Biochemist: The target is a DUF4180 domain-containing protein from Bosea sp. CRIB-10, possibly just one domain of it: MDSAMLEIAGRRVLICASAGTVLAKPGDANDFLAEAWAQEADMLAIPSERLGEDFFDLRSGLAGEVGQKFANYRMPLAIIGDLAQWTARSCAFRDYVREANAGSSLWFVADCAELVAKVSARRN

The starting design is a 78-residue minibinder: SEEEEIERLIEEIKRVIEKIVEEAEESGDEELIDDAESHIDIFKLLASRGNKKAFEKMLSVLRDALRRVREARRRGRR

Folding the sequences together gives this model.
Amino acid sequence: MDSAMLEIAGRRVLICASAGTVLAKPGDANDFLAEAWAQEADMLAIPSERLGEDFFDLRSGLAGEVGQKFANYRMPLAIIGDLAQWTARSCAFRDYVREANAGSSLWFVADCAELVAKVSARRN
Amino acid sequence: SEEEEIERLIEEIKRVIEKIVEEAEESGDEELIDDAESHIDIFKLLASRGNKKAFEKMLSVLRDALRRVREARRRGRR
Repeated sequence: MDSAMLEIAGRRVLICASAGTVLAKPGDANDFLAEAWAQEADMLAIPSERLGEDFFDLRSGLAGEVGQKFANYRMPLAIIGDLAQWTARSCAFRDYVREANAGSSLWFVADCAELVAKVSARRN
Repeated sequence: SEEEEIERLIEEIKRVIEKIVEEAEESGDEELIDDAESHIDIFKLLASRGNKKAFEKMLSVLRDALRRVREARRRGRR
């Protein structure tokens, strides 16, 4: 999938291409943030293919560090992809996803349709 | 002009980053130093392709970051 900018309920959501540099360390997030800001995105969506395995292993701390960096830079983040392999493997990760999806700064969605629905459900 | 406004924003961003770096280095806290390095990296990536809105947002984010670094240093002082 090539990158795309969508306007959903008045918000500009940049969806990253499925192919490209893999985010494997906290510093790798900087390129994603800079691109989102340069394109004036209100939210960034990263396909799960762009994330290293450590992102889905809570013991690594990577998801937490990336999430905090995006929050500090005021860029809501969504991860798009099928997470069944990780949620089946870890109750902790499944709980983490549920809690994140109840908030506003980091979301896990299965596909673009789910992303659109979730962004549209937010008021203001 | 918009170019002059962008130049002023860039200069102010540089000044705030310098203050963040100074505070982080004086603290000796590796996490604060790593955060400051991220600000520099993001600014460099943005500087060649950003626009006025992006620089305005960055300045606001960095002012918040400076406040956070100063607060973290107060908690770490004896």

Where do they meet?

Structural biologist: The binder's second and third helices, and the loop between them, cover a mostly helical site. The target presents aromatic W37 and Y73, small A34 and A38, and polar N30, D31, E35 and K69, with E40 and R74 in loops. These structures and all the effects we discuss are computed, not measured.

Biochemist: The first step is I42L, in the binder's second helix, where isoleucine rests against the target's N30 and Y73. Where does it stand in predicted binding?

Structural biologist: Behind the start, which remains the working design. Leucine additionally reaches the target's L33, A34 and W37, but the binder's D41 loses its hydrogen bond to N30, and its L46 leaves A38. The different branching may disturb neighbours, despite the broader contact.

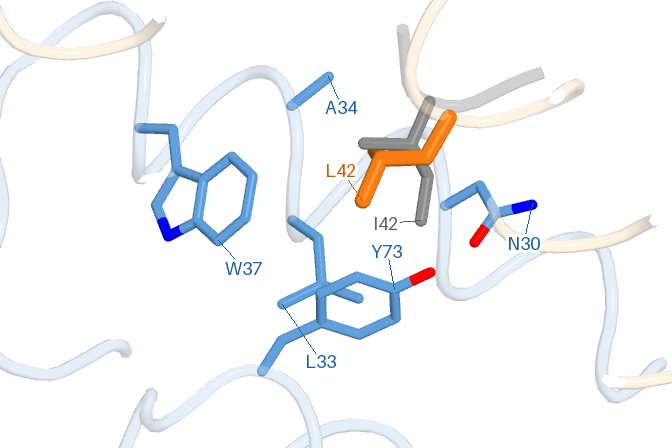
I42L beside target N30, L33, A34, W37 and Y73, with the old side chain gray, the new one orange and target residues blue. Dashes in these pictures mark polar contacts in a single prediction; the text counts only contacts that most of the models share.

Biochemist: In the same helix, L45 lies against the target's N30, D31 and A34. Does L45K compromise recognition?

Structural biologist: No, predicted recognition improves, and L45K enters the working design. Lysine keeps that packing and adds a salt bridge to D31. Its long carbon chain probably stands in for leucine while its charged tip suits the acidic neighbour.

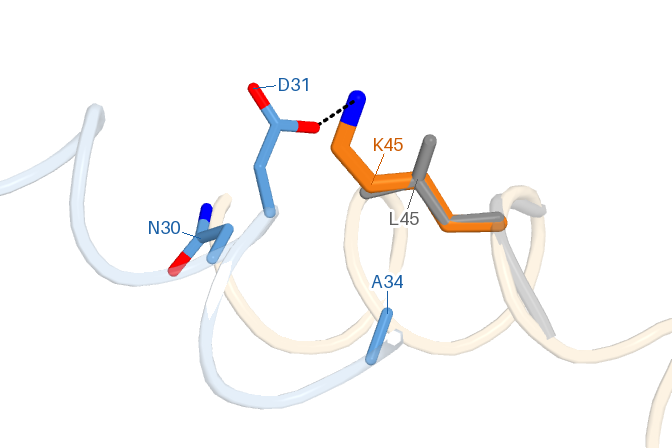
L45K with target N30, D31 and A34.

Biochemist: M58, in the third helix, touches the target's W37. Does M58W make the association less stable?

Structural biologist: Yes, it is predicted to be less stable, so methionine stays. Tryptophan still meets W37 but finds no new partner, and the binder's K45 loses its packing against N30. A rigid ring may fit less easily than a flexible chain.

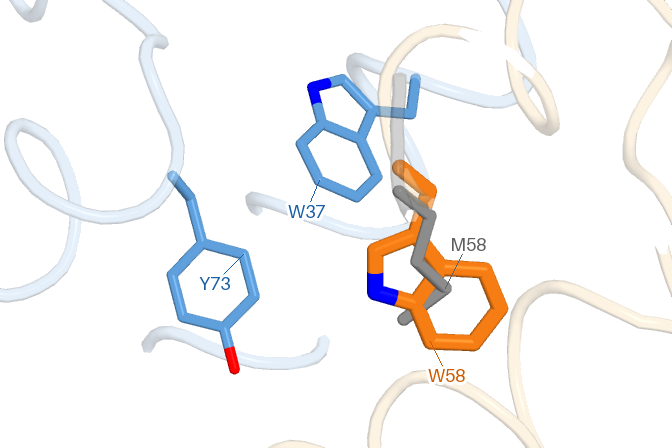
M58W with target W37 and Y73.

Biochemist: Next is I6K+N51S. I6, in the first helix, has no lasting target contact, while N51, in the loop, packs against and hydrogen-bonds to the target's E40. How does this compare?

Structural biologist: It comes out ahead in predicted binding, and both substitutions are carried forward. Serine keeps the hydrogen bond without the packing, and K6 makes no steady contact. The contacts don't explain the gain, and neither substitution can be credited alone.

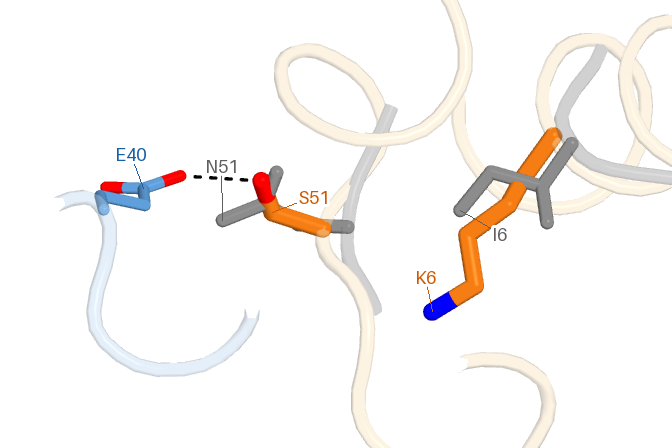
N51S and I6K, with target E40.

Biochemist: Does D41E+I42V hurt recognition? D41 hydrogen-bonds to and lies against the target's N30, and I42 touches N30 and Y73.

Structural biologist: Yes, modelled recognition suffers, and the pair is dropped. Valine keeps the same partners, while glutamate touches N30 without the hydrogen bond. The longer acid may be poorly placed, or the smaller valine may fill the space less well.

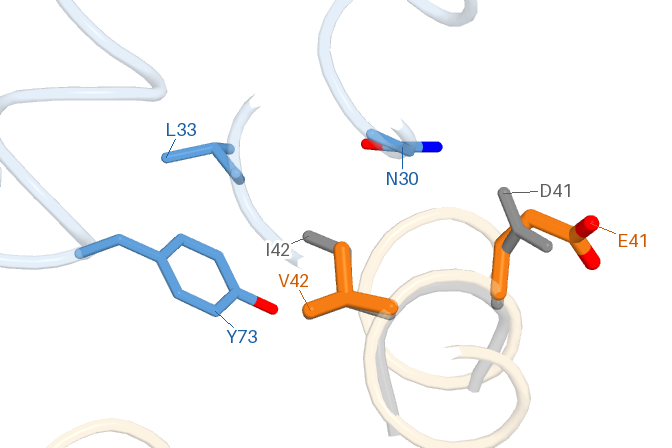
I42V and D41E, with target N30, L33 and Y73.

Biochemist: In the third helix, V61 sits against the target's W37, Y73 and R74, while R63 has no regular partner on the target. Does V61L+R63E destabilize the complex?

Structural biologist: No, predicted stability is about the same, so the working design stands. Leucine keeps valine's partners, and E63 has none. The binder's I42 gains contact with L33, while its S60 loses a hydrogen bond to R74, changes that may offset each other.

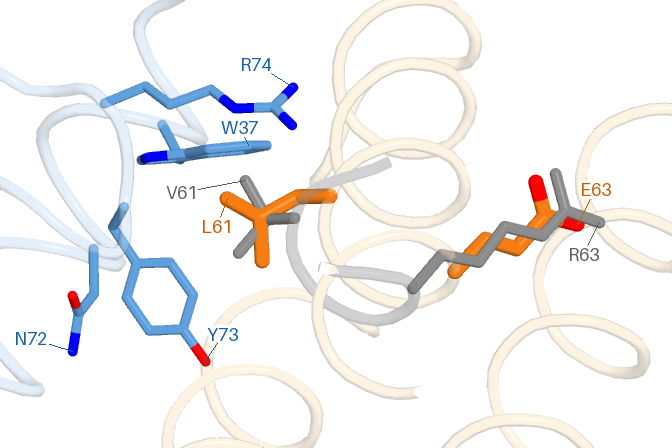
V61L and R63E, with target W37, N72, Y73 and R74.

Biochemist: Further along, R68 leans on the target's N72. Where does R68Y place?

Structural biologist: Level with the working design in predicted binding, and it isn't adopted. Tyrosine makes no persistent contact, suggesting that the touch on N72 contributes little.

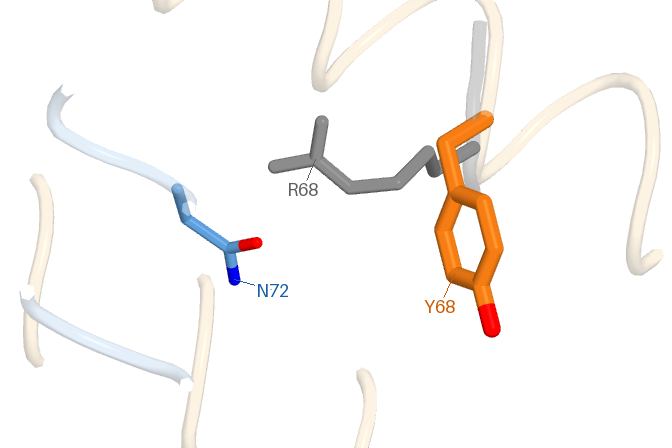
R68Y with target N72.

Biochemist: Back to I42, against the target's N30 and Y73. Is recognition compromised by I42W?

Structural biologist: Yes, the predicted loss is large, and isoleucine stays. Tryptophan keeps Y73 and trades N30 for W37. The binder's S38 gains a hydrogen bond to Y73 and its R49 packs against E35, but K45 loses A34 and M58 loses W37. The bulky ring probably displaces neighbouring packing, again suggesting a position sensitive to shape.

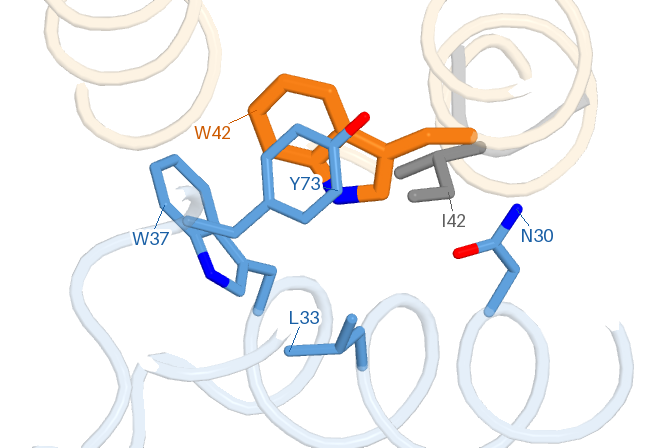
I42W with target N30, L33, W37 and Y73.

Biochemist: Does M58I, replacing the methionine that lies on the target's W37, loosen the association?

Structural biologist: Yes, the computed association is less stable, so it is set aside. Isoleucine touches Y73 instead of W37. Since tryptophan keeps W37 and also falls behind, methionine's slender, flexible shape may matter more than simply touching that ring.

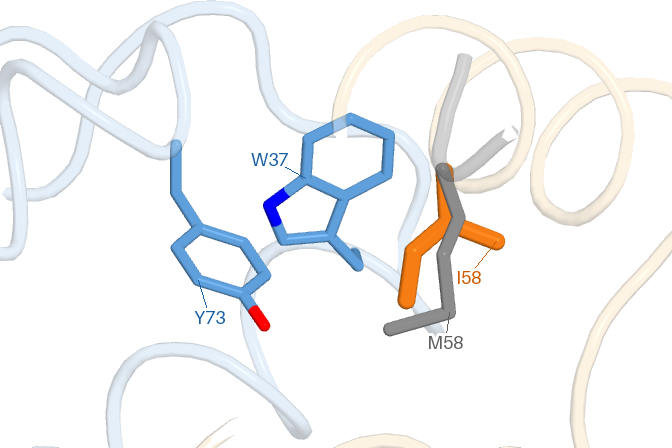
M58I with target W37 and Y73.

Biochemist: Now K45A+R68P. K45 packs along the target's N30, D31 and A34 and forms the salt bridge to D31, while R68 touches N72. Where does this stand?

Structural biologist: Far behind in predicted binding, and neither is kept. Alanine only grazes D31 and A34, and proline has no steady target contact, though the binder's I42 picks up L33. Losing lysine's interactions may hurt, but proline can also disrupt a helix, and this step can't separate the two.

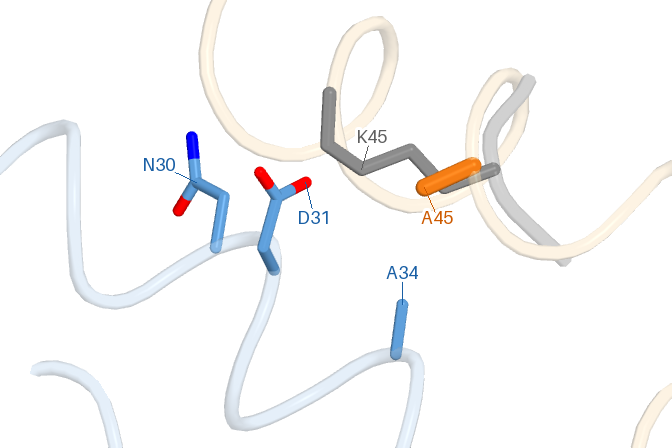
K45A with target N30, D31 and A34.

Biochemist: Early in the third helix, A54 just brushes the target's W37, and K57 packs against it. Does A54P+K57R impair recognition?

Structural biologist: Yes, predicted recognition is poorer, and the working design is unchanged. Arginine keeps W37 and hydrogen-bonds to the backbone of the target's A41 and R74, and the binder's K53 settles against E40. Proline only skims W37, A38 and E40. The added contacts don't explain the decline; proline's backbone constraints might.

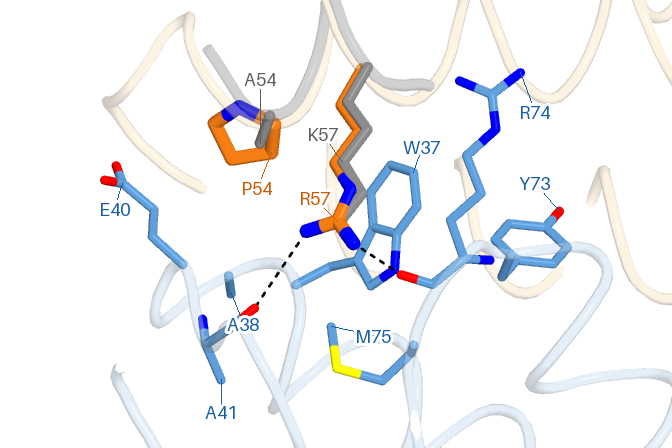
K57R and A54P, with target residues including W37, A38, E40, A41 and R74.

Biochemist: D41M+V61Y replaces the aspartate hydrogen-bonded to the target's N30 and the valine against W37, Y73 and R74. Is the association less stable?

Structural biologist: Yes, far less in the prediction, so both are discarded. Methionine hardly reaches N30, tyrosine keeps W37 and R74 but loses Y73, and the binder's K57 leaves W37. The binder gains a backbone hydrogen bond from H39 to Y73, and I42 meets L33 and A34. The lost bond to N30, crowding by tyrosine, or both could be responsible.

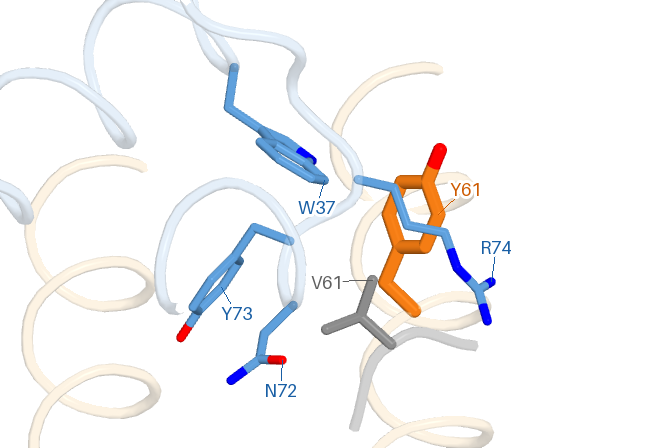
V61Y with target W37, N72, Y73 and R74.

Biochemist: How does K53Q+V61L compare? K53 scarcely touches the target's E40, and V61 again starts against W37, Y73 and R74.

Structural biologist: Predicted binding is level, and neither is retained. Glutamine is just as marginal at E40, and leucine keeps valine's partners. Once more the binder's I42 gains L33 and its S60 loses the bond to R74. Both leucine variants suggest that position 61 tolerates a slightly larger aliphatic side chain.

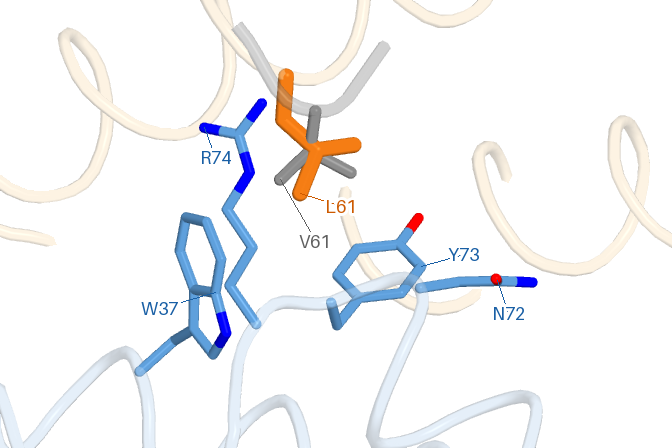
V61L with target W37, N72, Y73 and R74.

Biochemist: In I10K+A54V, the first helix's I10 has no lasting target contact, and A54 only brushes the target's W37. Does recognition suffer?

Structural biologist: No, it is predicted to improve, and both join the working design. Valine packs against W37 and E40, the binder's L46 gains A34, and K10 has no steady partner. Valine plausibly fills space that alanine leaves open, although an indirect contribution from K10 can't be excluded.

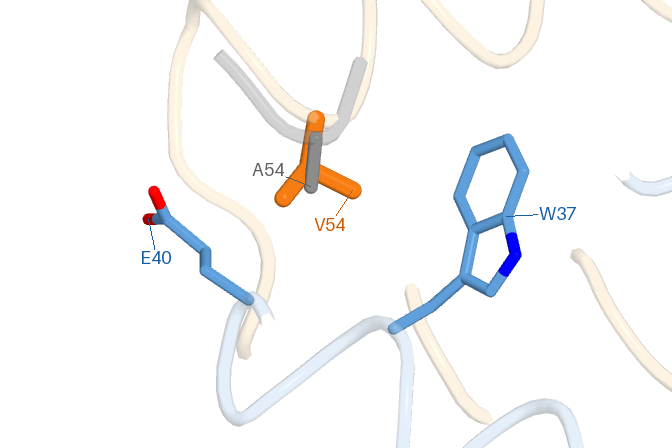
A54V with target W37 and E40.

Biochemist: K57 lies on the target's W37. Does K57Q make the complex less stable?

Structural biologist: No, modelled stability is much the same, and lysine stays. Glutamine also lies on W37, so the positive charge seems dispensable here.

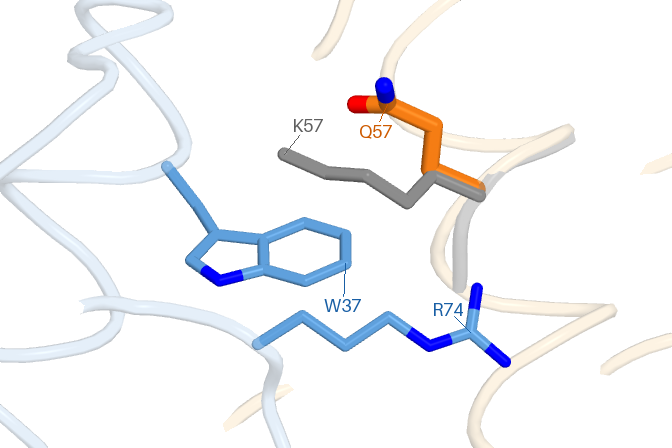
K57Q with target W37 and R74.

Biochemist: In the second helix, S38 hydrogen-bonds to the target's K69, and K45 spans N30, D31 and A34 with its salt bridge to D31. Where does S38D+K45S stand?

Structural biologist: Level in predicted binding, so it isn't taken forward. Aspartate forms a salt bridge with K69 and both packs against and hydrogen-bonds to N30, while serine retains only a faint touch on A34. Gains at 38 may balance losses at 45, though neither substitution appears alone.

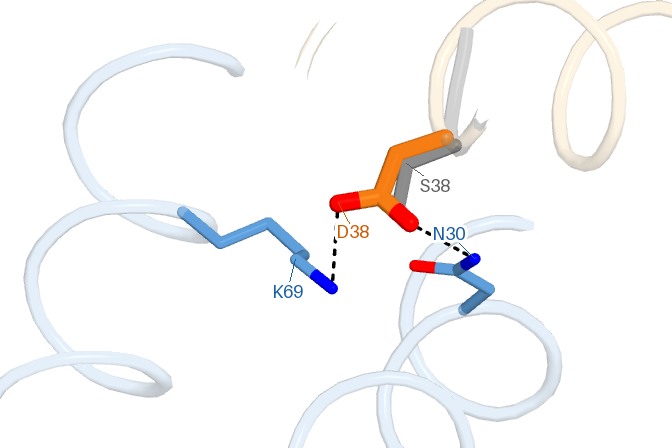
S38D with target N30 and K69.

Biochemist: S51 hydrogen-bonds to the target's E40, and D64, in the third helix, forms a salt bridge with R74. Does S51K+D64E compromise recognition?

Structural biologist: No, predicted recognition is essentially unaffected, and the working design stands. Glutamate preserves the salt bridge, while lysine makes only glancing contact with E40. Opposite charges nearby don't guarantee a salt bridge, and the lost hydrogen bond may not be essential.

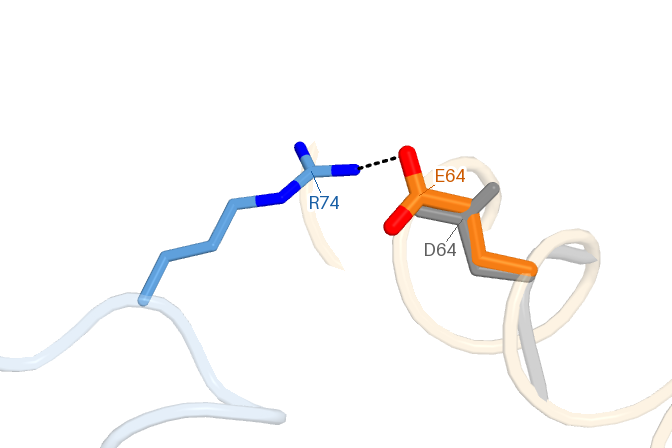
D64E with target R74.

Biochemist: Which design is best overall?

Structural biologist: The one carrying I6K+I10K+L45K+N51S+A54V. Its predicted binding is far better than the start's, and its interface is modelled with confidence: SEEEEKERLKEEIKRVIEKIVEEAEESGDEELIDDAESHIDIFKKLASRGSKKVFEKMLSVLRDALRRVREARRRGRR

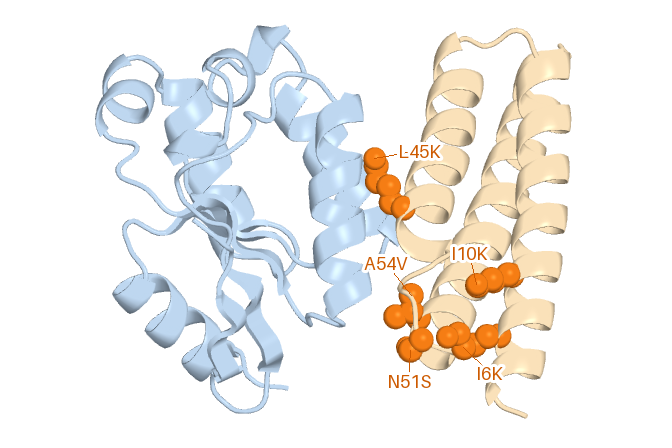
The whole final complex, with the target pale blue, the binder pale orange and side chains that differ from the start as orange spheres.

Biochemist: What does this target want from a binder?

Structural biologist: The predictions favor compact or flexible nonpolar side chains over the target's W37, Y73, A34 and A38, supplied by the binder's I42, L46, V54, M58 and V61. Isoleucine at 42 and methionine at 58 beat every alternative tried, while 61 appears to accept leucine too.

Around that patch, they favor complementary polar groups. Lysine at 45, pairing with the target's D31, is the only gain isolated to one substitution. The best design also pairs binder D41 with target N30, R49 with E35, and an acid at 64 with R74. Binder S38, H39, S51 and S60 hydrogen-bond to target K69, Y73, E40 and R74, respectively. Positions 57 and 68 look more forgiving.

The predictions argue against tryptophan at 42 or 58. Evidence from paired substitutions also cautions against tyrosine at 61, proline at 54 or 68, replacing D41, and shortening K45 without compensation elsewhere. They favor side chains that fit without disturbing their neighbours over those that merely touch more of the target.